# Shaping a minibinder for a coral acetyl-CoA synthetase

The target is mitochondrial acetyl-coenzyme A synthetase 2-like from stony corals (Scleractinia), possibly just one domain of it. The site spans short strands, nearby loops and helices, and the end of the chain.

Target sequence: MDDVINVSGKRLGTAEIEDAMDNHKSVAETAVVGFPHPIKGEGIYAYAILKDDATISAEDLRKDLKALVRQKIGSFAVPEVIQVVSGLPKTRSGKIMRRILRKVAQGKPDELGDVSTLADPSVVEEIVRQHLELMQHVRAKRR

Starting binder, a helical protein of 78 residues: SFYEFLNGLSEEIRIAFQYLQYIFAQGDEEDIKETARYFKRSGRIDRAAEALEEISDDEIYRDQIEEFEELLRELRNQ

This is the structural model for those sequences.
Amino acid sequence: MDDVINVSGKRLGTAEIEDAMDNHKSVAETAVVGFPHPIKGEGIYAYAILKDDATISAEDLRKDLKALVRQKIGSFAVPEVIQVVSGLPKTRSGKIMRRILRKVAQGKPDELGDVSTLADPSVVEEIVRQHLELMQHVRAKRR
Amino acid sequence: SFYEFLNGLSEEIRIAFQYLQYIFAQGDEEDIKETARYFKRSGRIDRAAEALEEISDDEIYRDQIEEFEELLRELRNQ
């Protein structure tokens, strides 16, 4: 059973959001997780992987994906954050380690637990680094 | 870290600050307006401001405290 996120009283499968974003021609893979939201109960945090031959910028991809989710599902399902990254954290058997993705989305990148089963630790390092840069970017944008 | 510092003060305040950073970084206009309405009506802006006033003399995290204060002001202006 796929994860369910409760957003403003509406139950939403993470797979629905992933499927909507996977329709973008430049997207190779997506993963969606929830995080504690002070108002809506849960918020939506997404990770997207570009195809090798994609030429779209990360910023333009984020805009496209938010618009695509709004169009296909509705505004309530639009992720608050989309990280564009080079890979998802997977075990050596290829299973996505959603616990790591959730911890980052919850603002707990220092509480990842046992990561010894990761196939490629550099993927997690990138995800954590981009999350921290997102926090710093807010300050820069306020000028 | 300021994240750990806030969490020691109040998990509610940490969650609020982190969410405001998310929304102002990538949130759409509707999400920001909804957040402002709820935070105003629930008293969350005032509680966060009060907590930040208690630590306003902190020199280690002064920049981050000012960032949080600026996010709260922006939210009030919605």

All structures here are predictions, and each outcome is computed from the modelled interface rather than measured. Every step alters the baseline, the best binder so far. Residues belong to the binder unless marked as the target's.

## The flanks of the interface

Problem 1. What happens with D28L, in the loop after helix 2, plus E34S in helix 3 and L71N and E74Y in helix 5?

Solution. Computed binding drops sharply, and the baseline stays. Previously, D28 and E74 form salt bridges with target R70 and R142, L71 rests against target R142, and E34 has no steady partner. The variant cannot be placed reliably. Removing acids near target arginines may contribute, but no substitution is isolated.

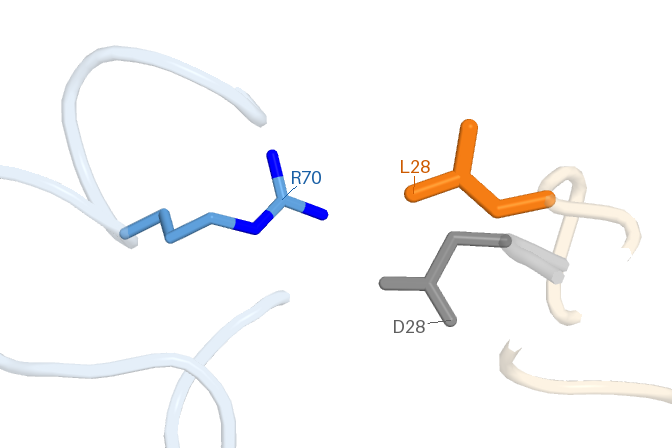
D28L near target R70, with the variant laid onto the earlier pose; in close-ups, old side chains are gray, new ones orange and target residues blue. Here and below, any dashes link polar atoms that lie close in one sampled model; a bond that most other predictions lack is treated as absent in the text.

Problem 2. What does Y38E do in helix 3?

Solution. Computed binding rises greatly, making this the baseline. Y38 lies against target I39, whereas E38 forms a salt bridge with target K40. R44 now contacts target I39, and Y19 gains a hydrogen bond to target E80. Pairing an acid with the lysine probably suits this loop better than aromatic packing.

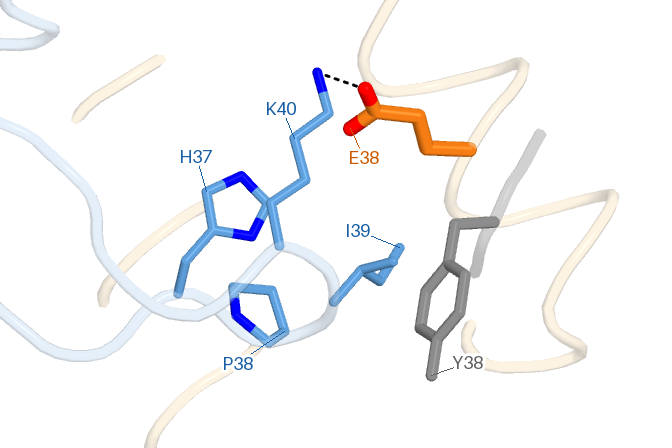
Y38E beside target H37, P38, I39 and K40.

Problem 3. How do F2M in helix 1 and R44M in helix 4 fare?

Solution. The binder is more likely to bind, by the model, and both carry forward. Unlike F2, M2 brushes target M135. M44 only grazes target P38, giving up the arginine's backbone hydrogen bond there and its packing on target I39. Y3 shifts from target G107 to target P109 and D110, so a reseated helix 1 may explain the gain.

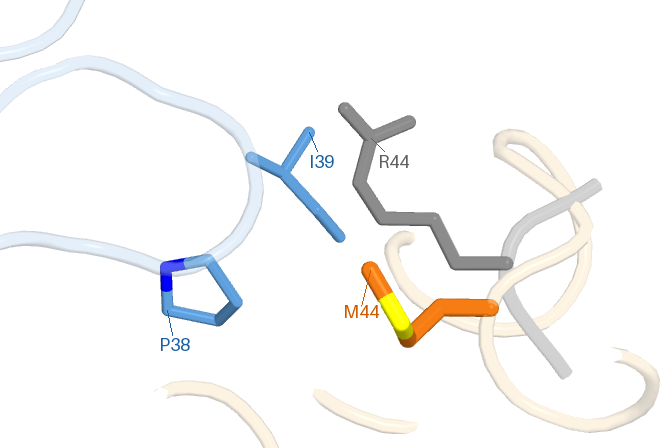
R44M beside target P38 and I39.

## Helix 2 and its neighbours

Problem 4. What follows from R14Q and Y19E, both in helix 2?

Solution. Computed binding goes down, so neither is kept. Q14 loses the arginine's hydrogen bond to the backbone of target Q106. E19 retains contact with target H37 and P38, but loses the ring's packing on target F35 and puts negative charge near target E80. Either change could be responsible.

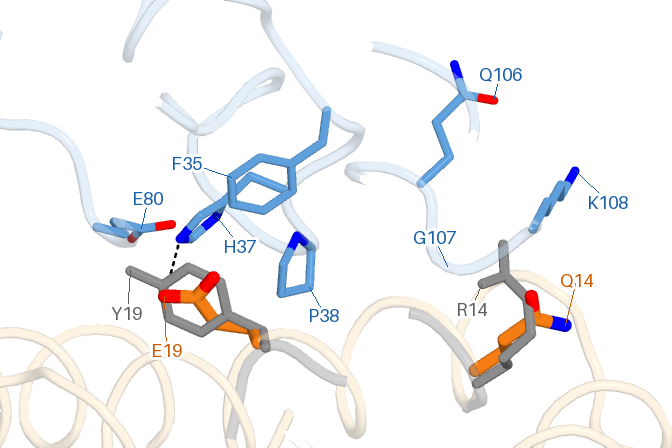
Y19E and R14Q with target F35, H37, P38, E80, Q106 and K108.

Problem 5. What about M2K in helix 1 with L71A in helix 5?

Solution. Computed binding holds level, and the baseline stands. Position 2 trades a light touch on target M135 for packing on target Q136. A71 meets target V138, where L71 by now has no steady contact. Y3 loses target P109 and D110, perhaps offsetting the gains.

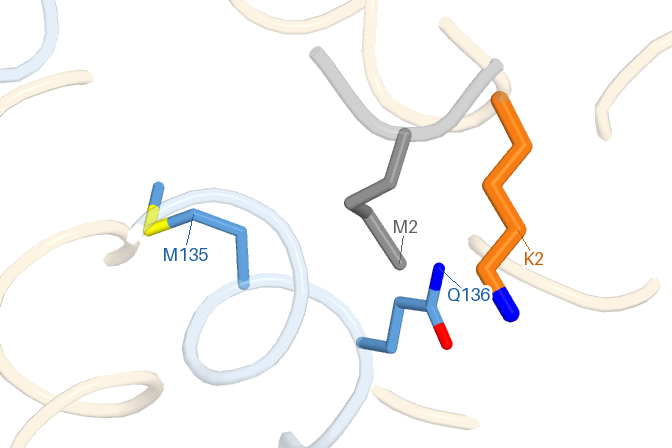
M2K near target M135 and Q136.

Problem 6. How does the model respond to E11D and F24M in helix 2, plus F39Y in helix 3?

Solution. The binder is about as likely to bind, so none is adopted. The shorter D11 loses a salt bridge with target K108, and position 24 moves from target R142 to target V138. Y39 covers target P38 and I39 as F39 does, suggesting that either ring serves.

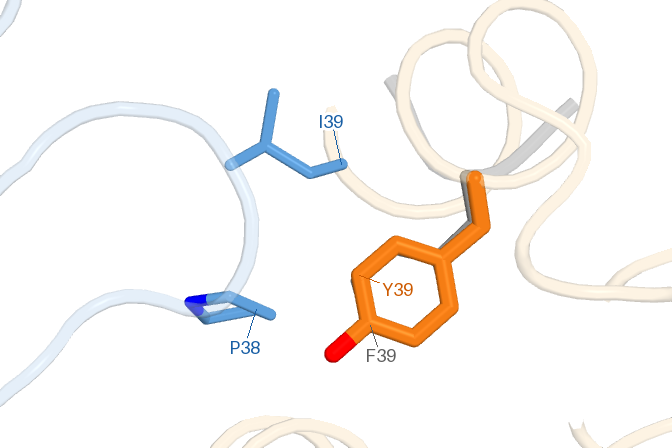
F39Y against target P38 and I39.

Problem 7. What comes of D58N in a loop, with F68V and L71K in helix 5?

Solution. Computed binding goes up, giving a new baseline. Positions 58 and 68 have no steady target contact before or after, and K71 merely skims target H137. Elsewhere, Y3 leaves target D110, and both Y3 and Y22 gain hydrogen bonds to target H131. The benefit may be indirect.

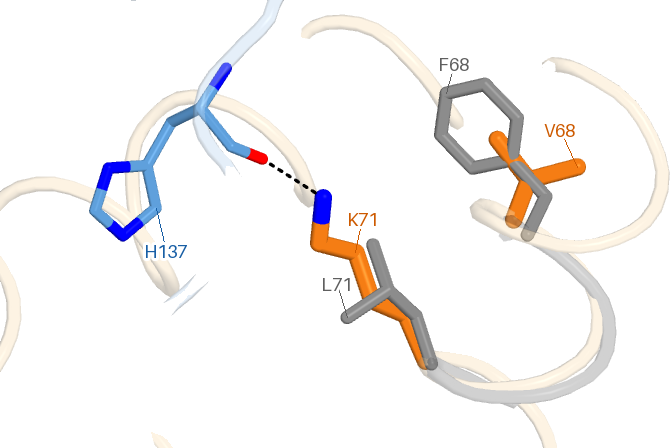
L71K and F68V, with target H137.

Problem 8. What do A16I, F17Y and Q21L in helix 2 do alongside E69Q in helix 5?

Solution. By the model, binding becomes more likely, and all four join the baseline. L21 gives up the glutamine's hydrogen bond to the backbone of target M135 but packs against both target M135 and V138, a plausible hydrophobic match. Position 16 still just grazes target P38, while 17 and 69 remain without steady partners. M2 and L6 gain packing on target L132 and M135, respectively. No single substitution can be credited.

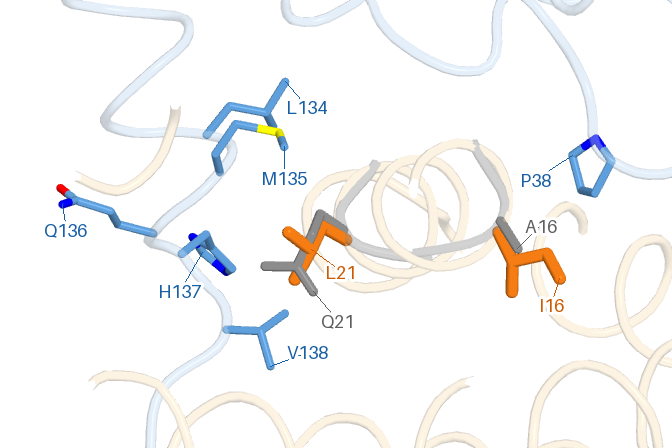
Q21L and A16I with target P38, M135 and V138.

Problem 9. Does I23H in helix 2 change anything?

Solution. Computed binding falls, and I23 stays. The isoleucine lightly touches target E80, while histidine finds no steady partner. Y19 also loses its packing on target F35 and E80, so I23 may help position that ring.

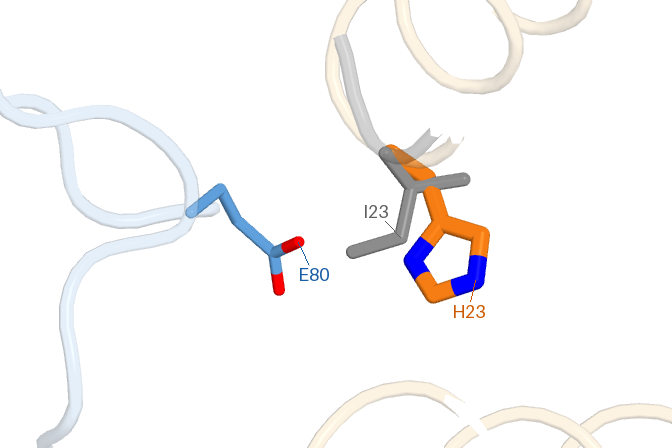
I23H near target E80.

Problem 10. What is the effect of Q18P, L21I and Y22Q in helix 2?

Solution. The binder is far less likely to bind, by the model, and the baseline remains. In the baseline, Q18 hydrogen-bonds to the backbone of target A105 and Q106, and L21 covers target M135 and V138. Y22 nestles among target F35, Y45, V81, H131, L134 and M135. The variant has no dependable pose. Proline may disrupt the helix and glutamine cannot replace a buried ring, but these effects are not separated.

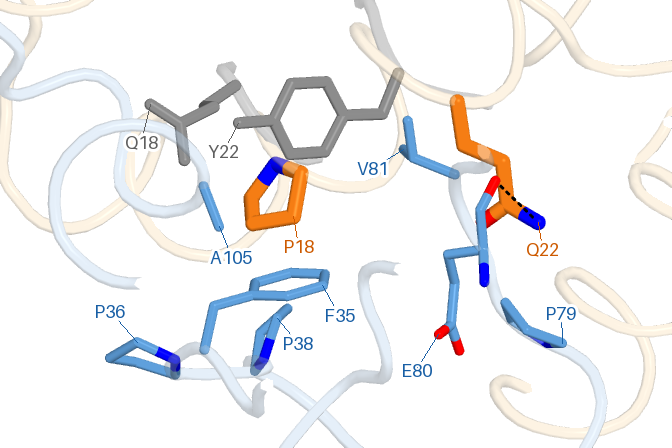
Y22Q and Q18P with target F35, V81 and A105.

## The region around position 28, and helix 5

Problem 11. What does the longer acid of D28E do in the loop?

Solution. Computed binding is essentially unchanged, so D28 stays. E28 rests against target K63 instead of bridging to target R70, suggesting that this particular bridge is dispensable.

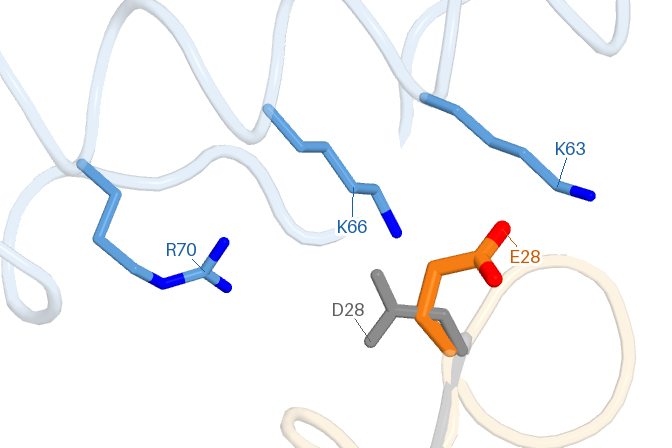
D28E among target K63, K66 and R70.

Problem 12. And D63E in helix 5?

Solution. The model finds binding about equally likely, leaving the baseline in place. Only a faint contact with target A140 disappears at this position. D28 also loses its bridge to target R70, again without evident cost.

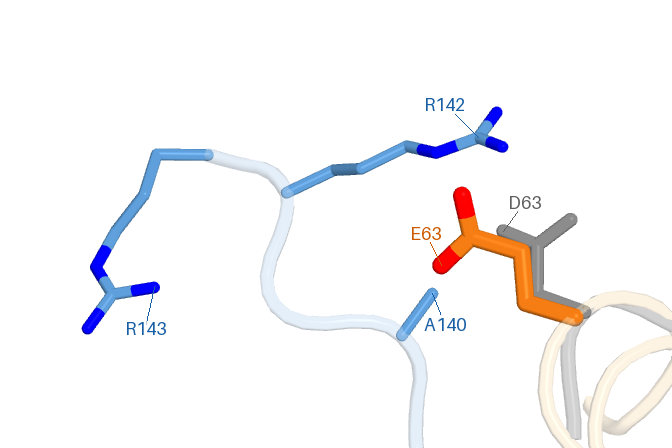
D63E near target A140, R142 and R143.

Problem 13. How do V68E and K71L fare in helix 5?

Solution. Computed binding goes down steeply, and both are discarded. E68 loses valine's light contact with target V138. L71 only brushes target V138 and R142, whereas K71 packs against the former. M2, Y3 and Q18 lose contacts too. Earlier baselines carry L71, so the new charge at 68 is a suspect, though untested alone.

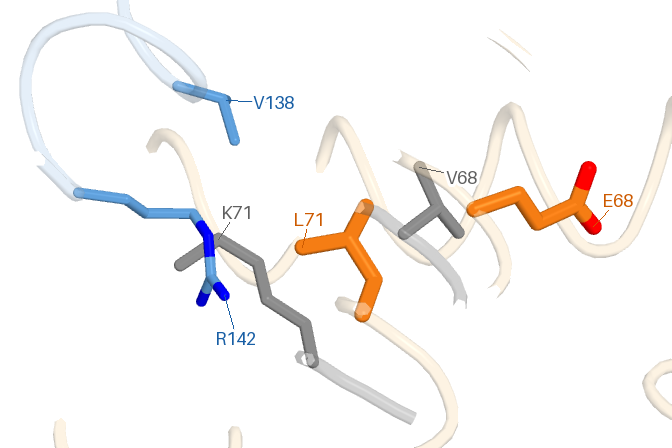
K71L and V68E near target V138 and R142, with the old binder laid onto the new pose.

Problem 14. What happens with Q26M in helix 2 and E30Y in helix 3?

Solution. Computed binding barely moves, and neither carries forward. M26 keeps the packing on target V81 and L134 and adds target R62, but loses a hydrogen bond to the backbone of target I82. Position 30 moves from target R70 to target S75, and D31 loses its bridge to target R70. The changes may balance.

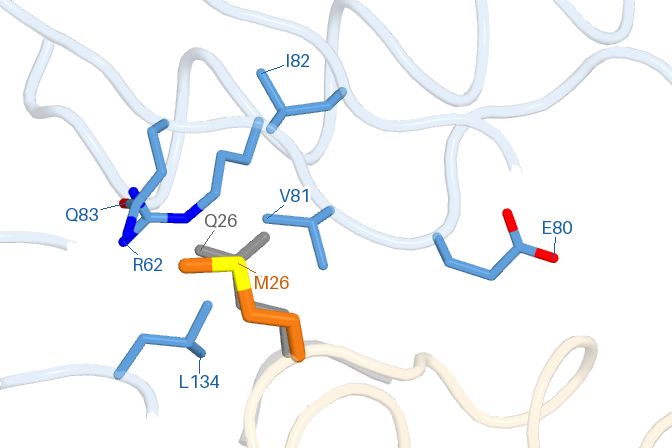
Q26M with target R62, V81, I82 and L134.

Problem 15. What does E67W do in helix 5?

Solution. Binding is less likely, by the model, so E67 remains. Glutamate lies against target V138 and R139, while tryptophan keeps only the first. L21 and K71 both lose target V138, suggesting that the bulky ring displaces their packing.

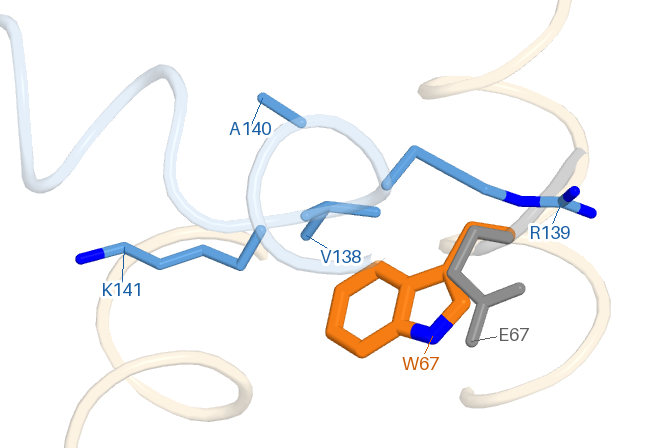
E67W beside target V138 and R139.

Problem 16. What follows from L21M and F24Y in helix 2, E30K in helix 3 and E67D in helix 5?

Solution. Computed binding falls a long way, and the baseline is kept. M21 retains target M135 but swaps target V138 for H137. Y24, replacing a ring that makes only light contacts, hydrogen-bonds to target R139, as does D67. However, K30 puts positive charge where glutamate lay against target R70, and Y3 loses hydrogen bonds to target H131 and L132. Repulsion and a shifted helix 1 may outweigh the new bonds.

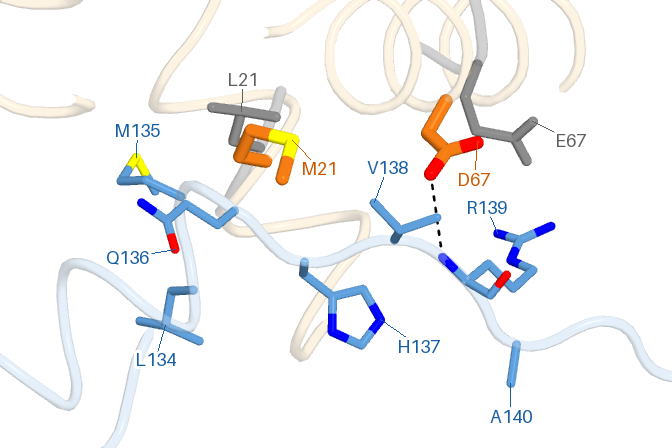
E67D and L21M with target M135, H137, V138 and R139.

## The whole interface

The best design comes from step 8 and combines the substitutions of steps 2, 3, 7 and 8. Its modelled interface is confident, and its computed binding is far above the starting binder's.

Final binder: SMYEFLNGLSEEIRIIYQYLLYIFAQGDEEDIKETAREFKRSGMIDRAAEALEEISDNEIYRDQIEEVQEKLRELRNQ

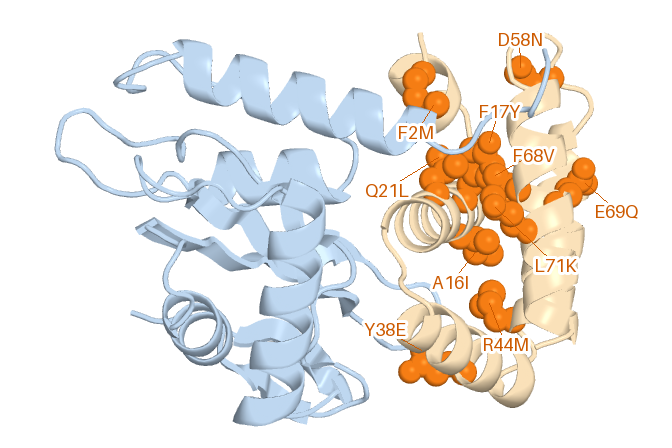
The final complex, with the target pale blue, the binder pale orange and side chains that differ from the start as orange spheres.

The predictions favor an intact helix 2 at the center: aromatic Y22 in the pocket around target F35, Y45 and V81, aromatic Y19 beside target P38, polar Q18 against the target backbone, and hydrophobic L21 on target M135 and V138. Around it, they favor M2 and Y3 against the target helix bearing H131 and L132, and a ring at 39 over target I39. The clearest single preference is an acid at 38 facing target K40.

The predictions disfavor histidine at 23 and tryptophan at 67. On weaker evidence from combined substitutions, they also argue against proline at 18, losing the ring at 22, acids at 19 or 68, and positive charge at 30 beside target R70.